The binder covers a surface made of a leucine-rich helical stretch near the target's N terminus, the neighboring strands and a few loop residues. The target is a DUF721 domain-containing protein, and the sequence here may be just one domain of it.

Target sequence: MPIAKALAQHEGLARLGALLQASNRRMAVVQPALPGALVRFVKPGPVDEEGWTLLAANAAVAAKLRHLQPRLEDMLMEAGLVPSKVRVKVQSQGG

The starting design is a helical minibinder of 76 residues: SAREREIAELLDLIAFLKNFYRALAEFADGFVIFAKDNKKISEEAKKRFIRRLNDSLKAIQGMIAAAKARIKELLQ

Structure prediction before any mutation:
Amino acid sequence: MPIAKALAQHEGLARLGALLQASNRRMAVVQPALPGALVRFVKPGPVDEEGWTLLAANAAVAAKLRHLQPRLEDMLMEAGLVPSKVRVKVQSQGG
Amino acid sequence: SAREREIAELLDLIAFLKNFYRALAEFADGFVIFAKDNKKISEEAKKRFIRRLNDSLKAIQGMIAAAKARIKELLQ
């Protein structure tokens, strides 16, 4: 609670921390299903009431994630993390 | 001792805050992409959230500095 109390003294920090923790918790649950070579090209994104966004570094990574999507959603549901829907988005704009 | 316990708690807080800072900065980079694809988010809401992210990053830096200063006091 000391960390949570310290965060509450700053406008919006506790809410942002909760959003990050919700996203990171989901990533930790699904990471075992991701091939090791894939993990470094995937980042957890925002969680909202409709689902959780996974950010793929490029279109090829996104295609692989979409093949895994039903399994990832099952893993989240089994862990009690609702909503369990997963969205895959491409993060690119790199040069 | 109570002093040693407080220093350990402050070090844990600093480690947490540093990780929080890095995660939040990376999240901000990804939010722009997410928000452009989400039509339910108004431009005003996007700007307000980005401002909140930037303010939060600055607040975390201040909290880290304060924790470090407190450790220095305890070590005197």

All structures and outcomes here are computed predictions, and none has been tested by experiment. Each variant is made from the best design so far and compared with it. Changes are always in the binder.

Q: Binder S56 sits in helix 2. The starting design cannot be placed reliably on the target, so its contacts are unknown. Evaluate S56->K: is the prediction a better binder, a worse binder, or an equivalent one?

A: A worse binder is predicted, and the placement stays uncertain. Lysine's length or positive charge may be unwelcome where a small serine stood, but there are no dependable contacts to confirm this.

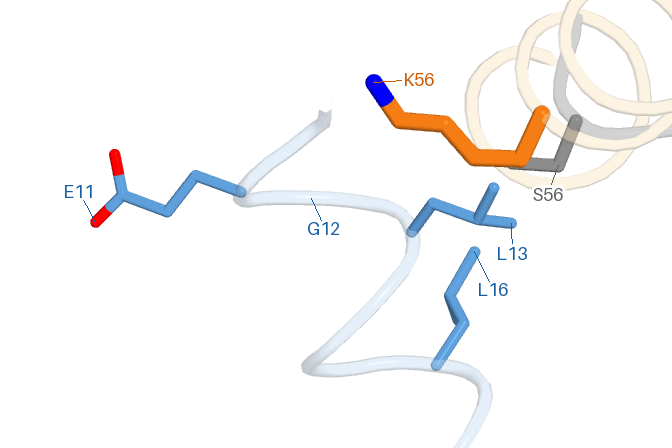
S56->K, with the old side chain in gray, the new one in orange, and target E11, G12, L13 and L16 in blue. Dashes in these pictures mark polar contacts in a single prediction; only those that persist from model to model count as bonds in the text.

Q: Binder F20, in helix 1, likewise has no established partners. Would you expect F20->Y, which adds a hydroxyl to the ring, to help this binder engage the target?

A: No, it should hinder engagement. The variant has no trustworthy pose either, so a preference for a wholly nonpolar ring is only an inference.

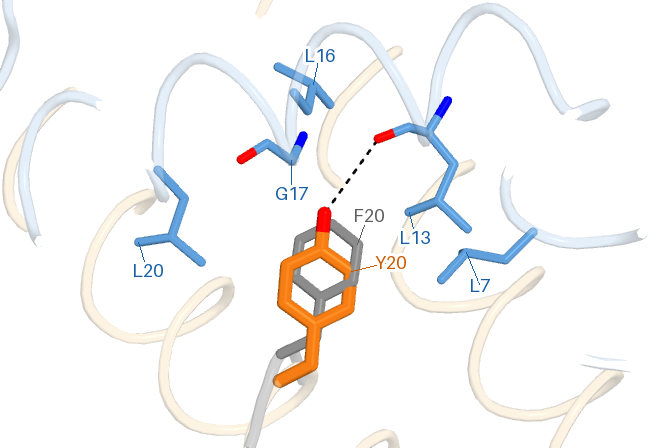
F20->Y with target L7, L13, L16, G17 and L20.

Q: A23->I puts a larger, branched side chain in helix 1, where the alanine's contacts are undetermined. Is the binder predicted to be weaker or stronger?

A: Weaker. Isoleucine needs more room and favors a helix less than alanine does. Either could matter, but the complex remains too uncertain to tell.

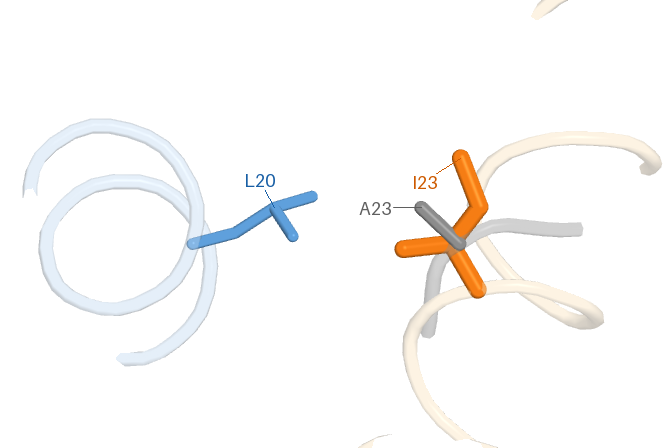
A23->I beside target L20.

Q: I60->Q exchanges a hydrophobic residue of helix 2, its partners unknown, for a polar amide. Can this variant be expected to out-bind the best design so far?

A: No, it is predicted to fall short. Losing nonpolar surface is a plausible cost, although there is still no settled pose in which to check.

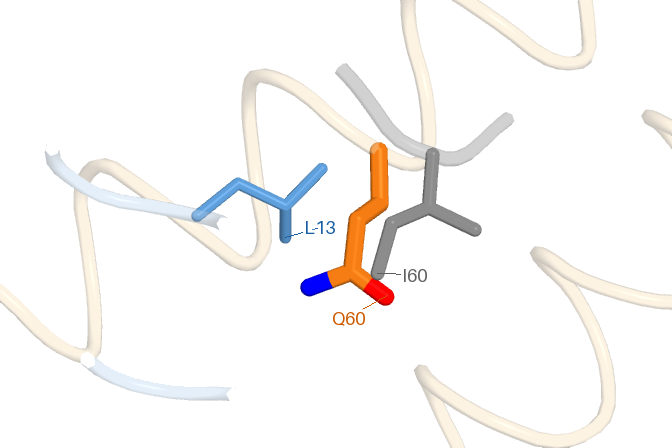
I60->Q beside target L13.

Q: Binder F34 lies late in helix 1, with no contacts that can be assigned. Evaluate F34->L for predicted binding: better, worse, or equivalent?

A: About equivalent, and the placement is still unresolved. With both poses uncertain, this says little about whether an aliphatic side chain can do the ring's job at the interface. F34 stays.

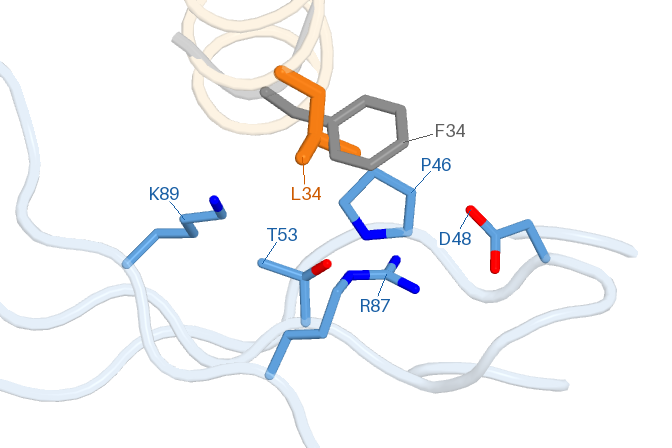
F34->L with target P46, D48, T53, R87 and K89.

Q: G30->W replaces a helix 1 glycine, whose target neighbors are uncertain, with the largest side chain. Would you expect it to help the binder engage the target?

A: No, it is expected to hinder engagement. Replacing glycine often steadies a helix, so the bulk of tryptophan may outweigh that benefit, but no reliable structure shows a clash.

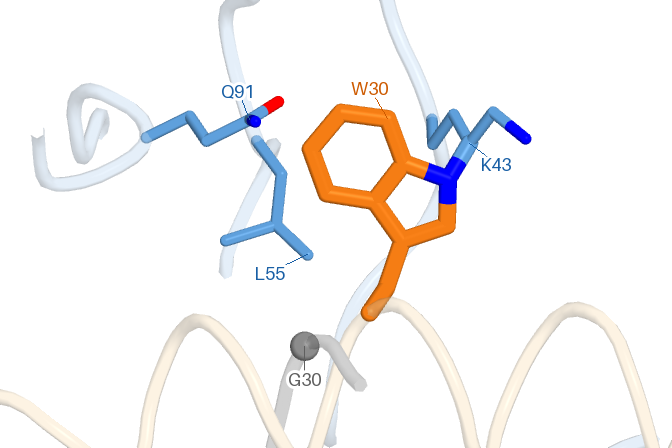
G30->W with target K43, L55 and Q91.

Q: Binder L53 is in helix 2, and what it touches is unclear. Weaker or stronger in prediction: the binder with L53->A?

A: Weaker, again without a dependable pose. Trimming leucine to a methyl group could remove packing against the target or between the binder's own helices. The starting design remains the best so far.

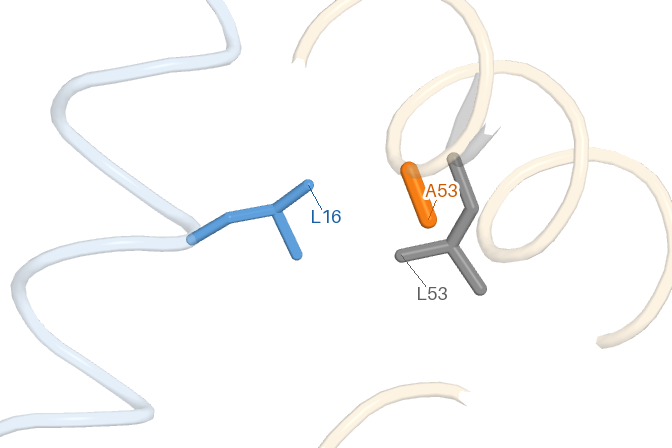
L53->A beside target L16.

Q: F31->Y adds a hydroxyl to a helix 1 ring with no known target partner. Can this variant out-bind the best design so far in the predictions?

A: Yes, it can, and Y31 is carried forward. The binder now takes a credible pose, with Y31 resting against P46 in a target strand. Aromatic rings stack well on proline, but phenylalanine has a ring too, and no hydrogen bond to the target appears that would explain the hydroxyl's advantage.

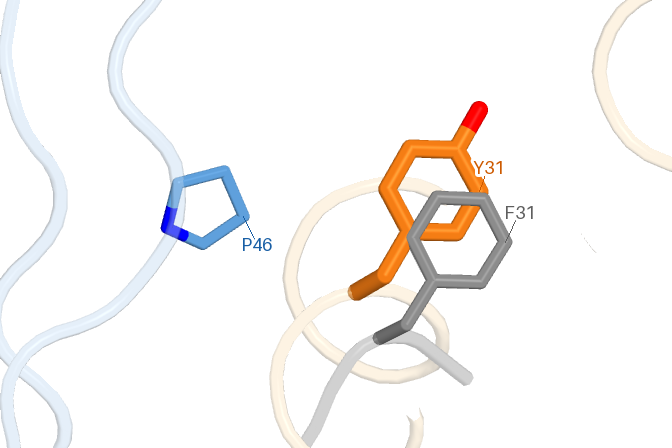
F31->Y beside target P46.

Q: One turn earlier in helix 1, binder F27 lies against target L20 and P46, spanning helix and strand. Evaluate F27->Y: is the modelled binder better, worse, or equivalent?

A: Better, and Y27 is kept. The tyrosine touches the same two residues, so the contacts alone do not explain the gain. A ring with a polar tip may suit this junction, where nonpolar side chains lie close to strand backbone.

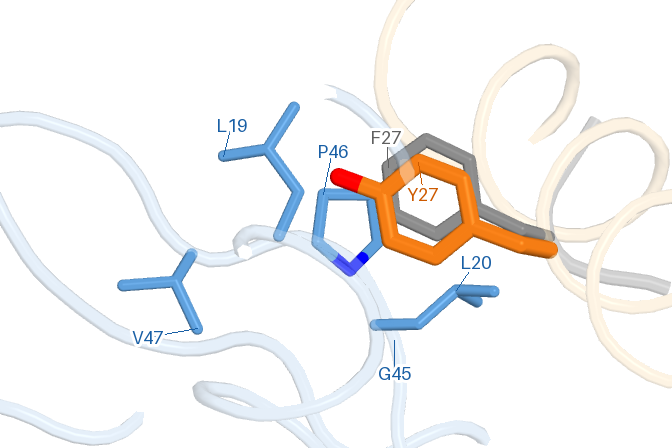
F27->Y with target L19, L20, G45, P46 and V47.

Q: Binder M63, in helix 2, contacts A6 and L13 in the target's helical stretch. Would you expect M63->V to help engagement?

A: No, it should hinder engagement greatly. V63 keeps no consistent contact with the target, probably because it is too short to reach. Elsewhere, binder E26 gains a salt bridge with target K43, and binder Y27 and F34 meet target L19 and D48 respectively, but these additions do not rescue the variant.

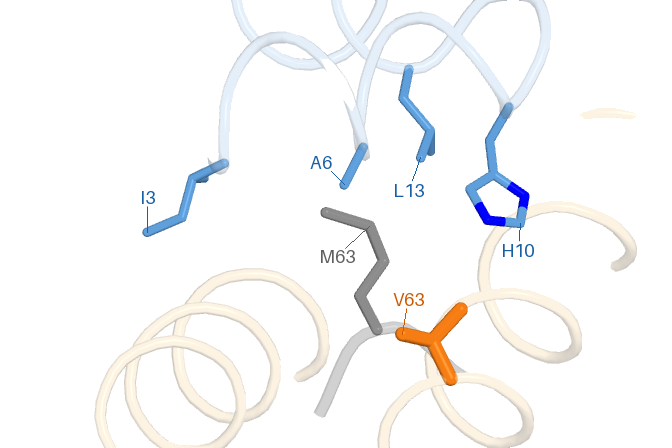
M63->V with target I3, A6, H10 and L13.

Q: Binder R5, near the start of helix 1, makes no lasting contact with the target. Is predicted binding weaker or stronger with R5->K?

A: Neither, as it comes out about the same. K5 also stays off the target, and exchanging one positive side chain for another away from the interface presumably alters little. R5 is retained.

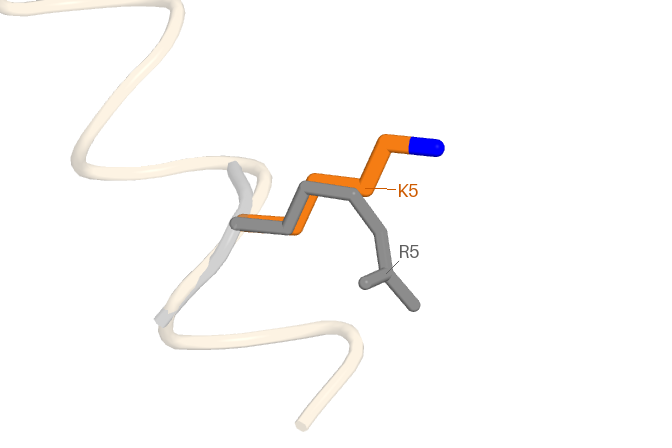
R5->K, with the old binder laid onto the new pose and no target residue near enough to draw.

Q: M63->F puts an aromatic ring in place of the flexible helix 2 methionine that touches target A6 and L13. Can this variant be expected to out-bind the best design so far?

A: Yes, by a large predicted margin, and F63 is carried forward. The ring keeps both partners and adds target L7 and H10, suggesting that its broad face fills this largely nonpolar patch more completely. Helix 1 adjusts too: binder E9 and L10 now meet target M1, and binder L17 meets target L7, while binder F16 leaves target I3.

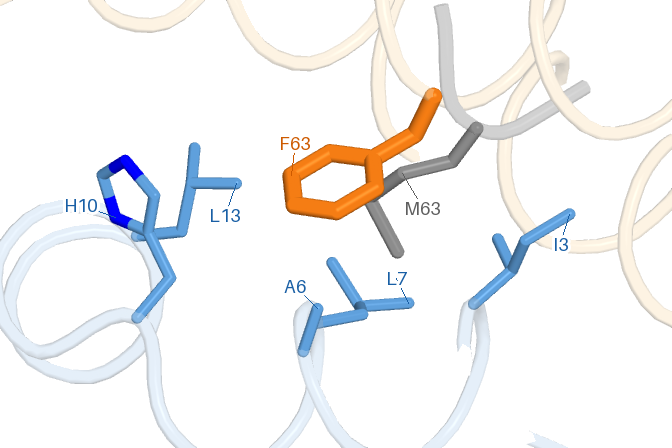
M63->F with target I3, A6, L7, H10 and L13.

Q: Binder L17, in helix 1, now leans on target L7. Evaluate L17->V: is the predicted binder better, worse, or equivalent?

A: Worse. V17 still touches target L7, so no lost partner accounts for the drop. The shorter, beta-branched valine may fit less snugly or support the helix less well.

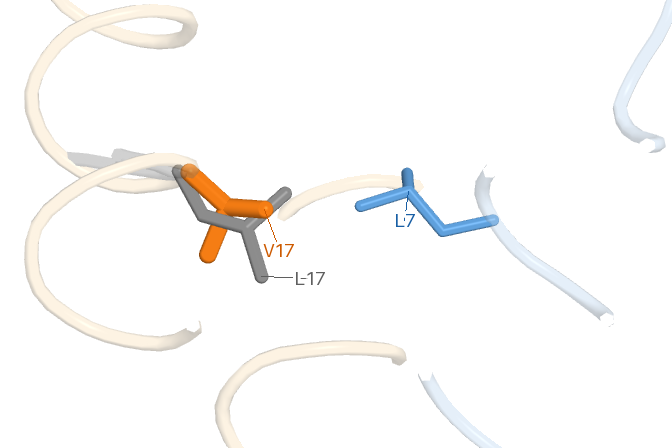
L17->V beside target L7.

Q: In helix 1, binder F20 now nestles against target L13, G17 and L20. Would you expect F20->E to help the binder engage the target?

A: No, it should be a severe hindrance. E20 has no stable target contact, and binder F16 loses target L7, although binder S56 and A59 pick up target L13 and H10 respectively. A glycine among leucines likely offers a greasy hollow that suits a ring and disfavors a charge. The earlier setback with tyrosine also fits a dislike of polarity here.

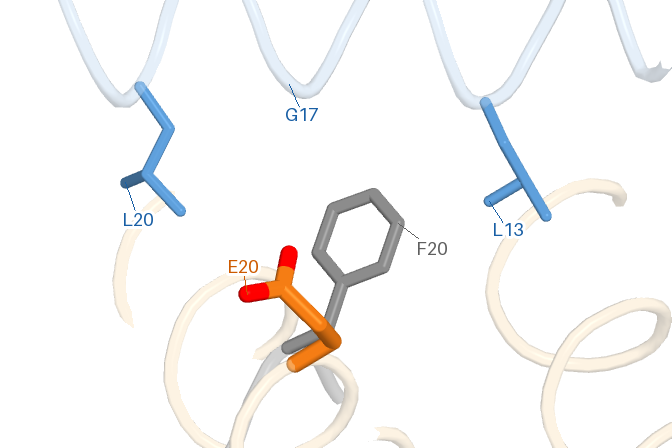
F20->E with target L13, G17 and L20.

Q: Binder Y31 rests on target P46, and Y31->S leaves this helix 1 position with a hydroxyl but no ring. Weaker or stronger, as modelled?

A: Much weaker. S31 only grazes the proline, and other contacts go as well: binder F16 with target L7, binder Y27 with target L19, and binder I33 with target L55. Taken with the phenylalanine comparison, this suggests that the hydroxyl is useful when a ring holds it out and supplies the packing.

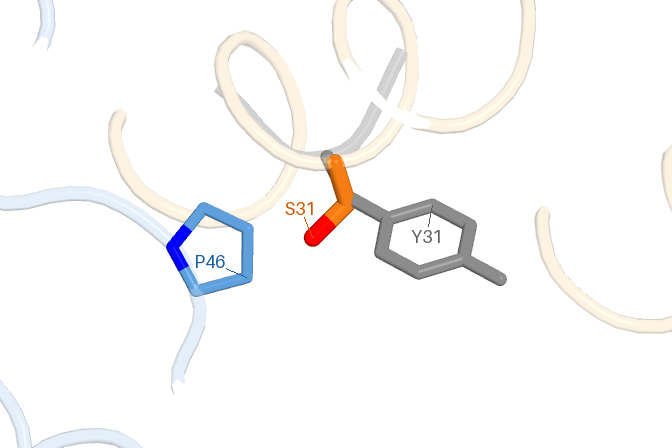
Y31->S beside target P46.

Q: Binder Y27, in helix 1, now contacts target L19, L20 and P46 and forms a hydrogen bond to the backbone of target V47. Can the Y27->K variant be expected to out-bind the best design so far?

A: No, it is predicted to fall far short, and the binder can no longer be placed with confidence. A flexible, charged lysine probably replaces neither the flat nonpolar face that phenylalanine and tyrosine share nor the well-positioned hydroxyl that tyrosine adds.

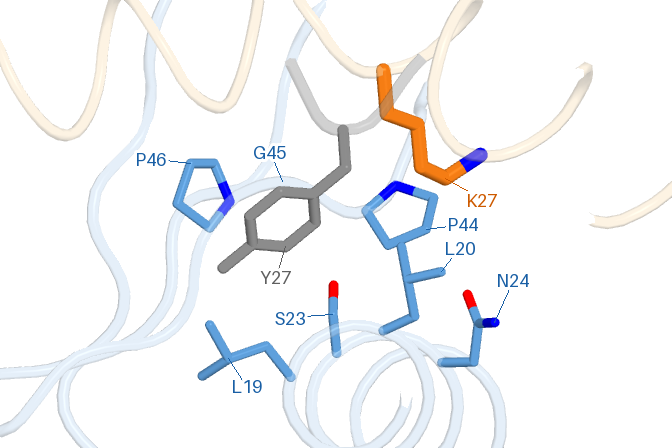
Y27->K, with the variant laid onto the earlier design's pose, near target L19, L20, S23 and P46.

Q: Binder F63, in helix 2, sits among target A6, L7, H10 and L13. Evaluate F63->Y for computed binding: better, worse, or equivalent?

A: Worse. Y63 has the same partners, so the contacts leave the cause open. One possibility is that the hydroxyl gives up water in this mostly nonpolar patch without gaining a hydrogen bond. The same change that helps at binder positions 27 and 31 is a liability here.

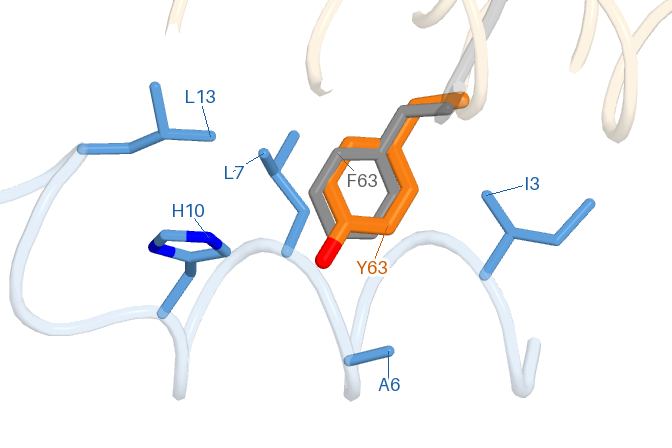
F63->Y with target I3, A6, L7, H10 and L13.

Q: Binder S56, in helix 2, only brushes target G12, L13 and L16. Would you expect S56->W to help engagement?

A: No, it should hinder engagement badly. W56 does press against all three, and binder F20 gains target L16. However, binder A23 loses target L20, and binder F49 loses target L16 and L19. The large ring may wedge the surfaces apart, and a shortage of room would also fit the earlier result with lysine.

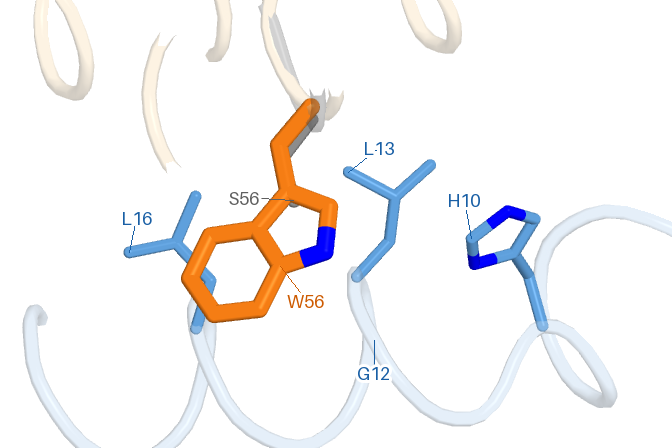
S56->W with target H10, G12, L13 and L16.

Q: Binder L24, in the middle of helix 1, lies against target L16 and L20. Weaker or stronger in prediction: the binder with L24->G?

A: Stronger, and G24 is kept. Glycine scarcely reaches those leucines, but binder F20 gains target L16 and binder A59 gains target L13. Meanwhile, binder F49 and L53 lose target L16, and binder A66 loses target I3. Removing bulk may let the helices settle into a better fit, enough to offset glycine's usual cost to a helix.

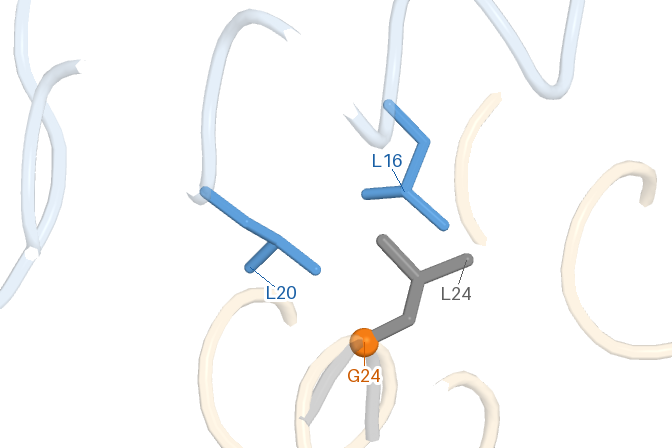
L24->G with target L16 and L20.

The best design overall carries L24->G/F27->Y/F31->Y/M63->F. It is predicted to be a far better binder than the starting design, and its interface is modelled with confidence.

Final sequence: SAREREIAELLDLIAFLKNFYRAGAEYADGYVIFAKDNKKISEEAKKRFIRRLNDSLKAIQGFIAAAKARIKELLQ

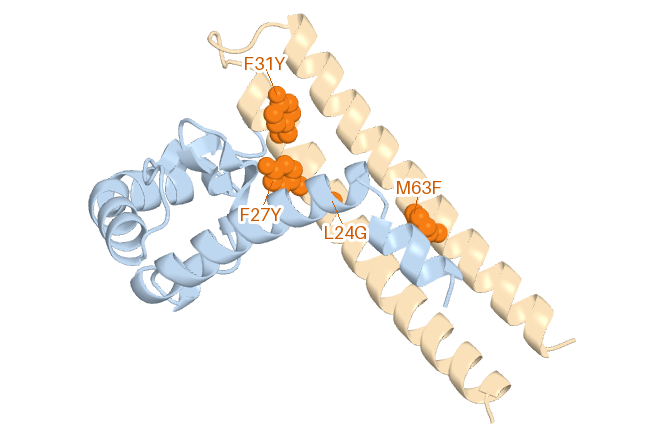
The whole final complex, with the target in pale blue, the binder in pale orange, and the side chains that differ from the start as orange spheres.

Against the target's helical stretch, the predictions favor nonpolar aromatic rings: binder F20 on target L13, L16, G17 and L20, and binder F63 on target A6, L7, H10 and L13. Toward the strands they favor tyrosine. Binder Y27 spans target L19, L20 and P46 and hydrogen-bonds to the backbone of target V47, while binder Y31 also covers that proline. Around these rings they favor small residues, namely binder A23, G24 and S56, along with hydrophobic support from binder L17 on target L7 and binder I60 on target L13.

At the edge of the modelled interface, binder I33 meets target L55 and Q91, and binder F34 meets target P46 and R87. Binder D37 and K40 form salt bridges with target K89 and E50 respectively, though no variant tests their worth.

The predictions argue against adding polarity at binder positions 20, 60 and 63, losing the rings at 27 and 31, shortening the side chains at 17, 53 and 63, and adding bulk at 23, 24, 30 and 56. The evidence for positions 23, 30, 53 and 60 is less secure, because those changes are compared only in designs without a reliable pose.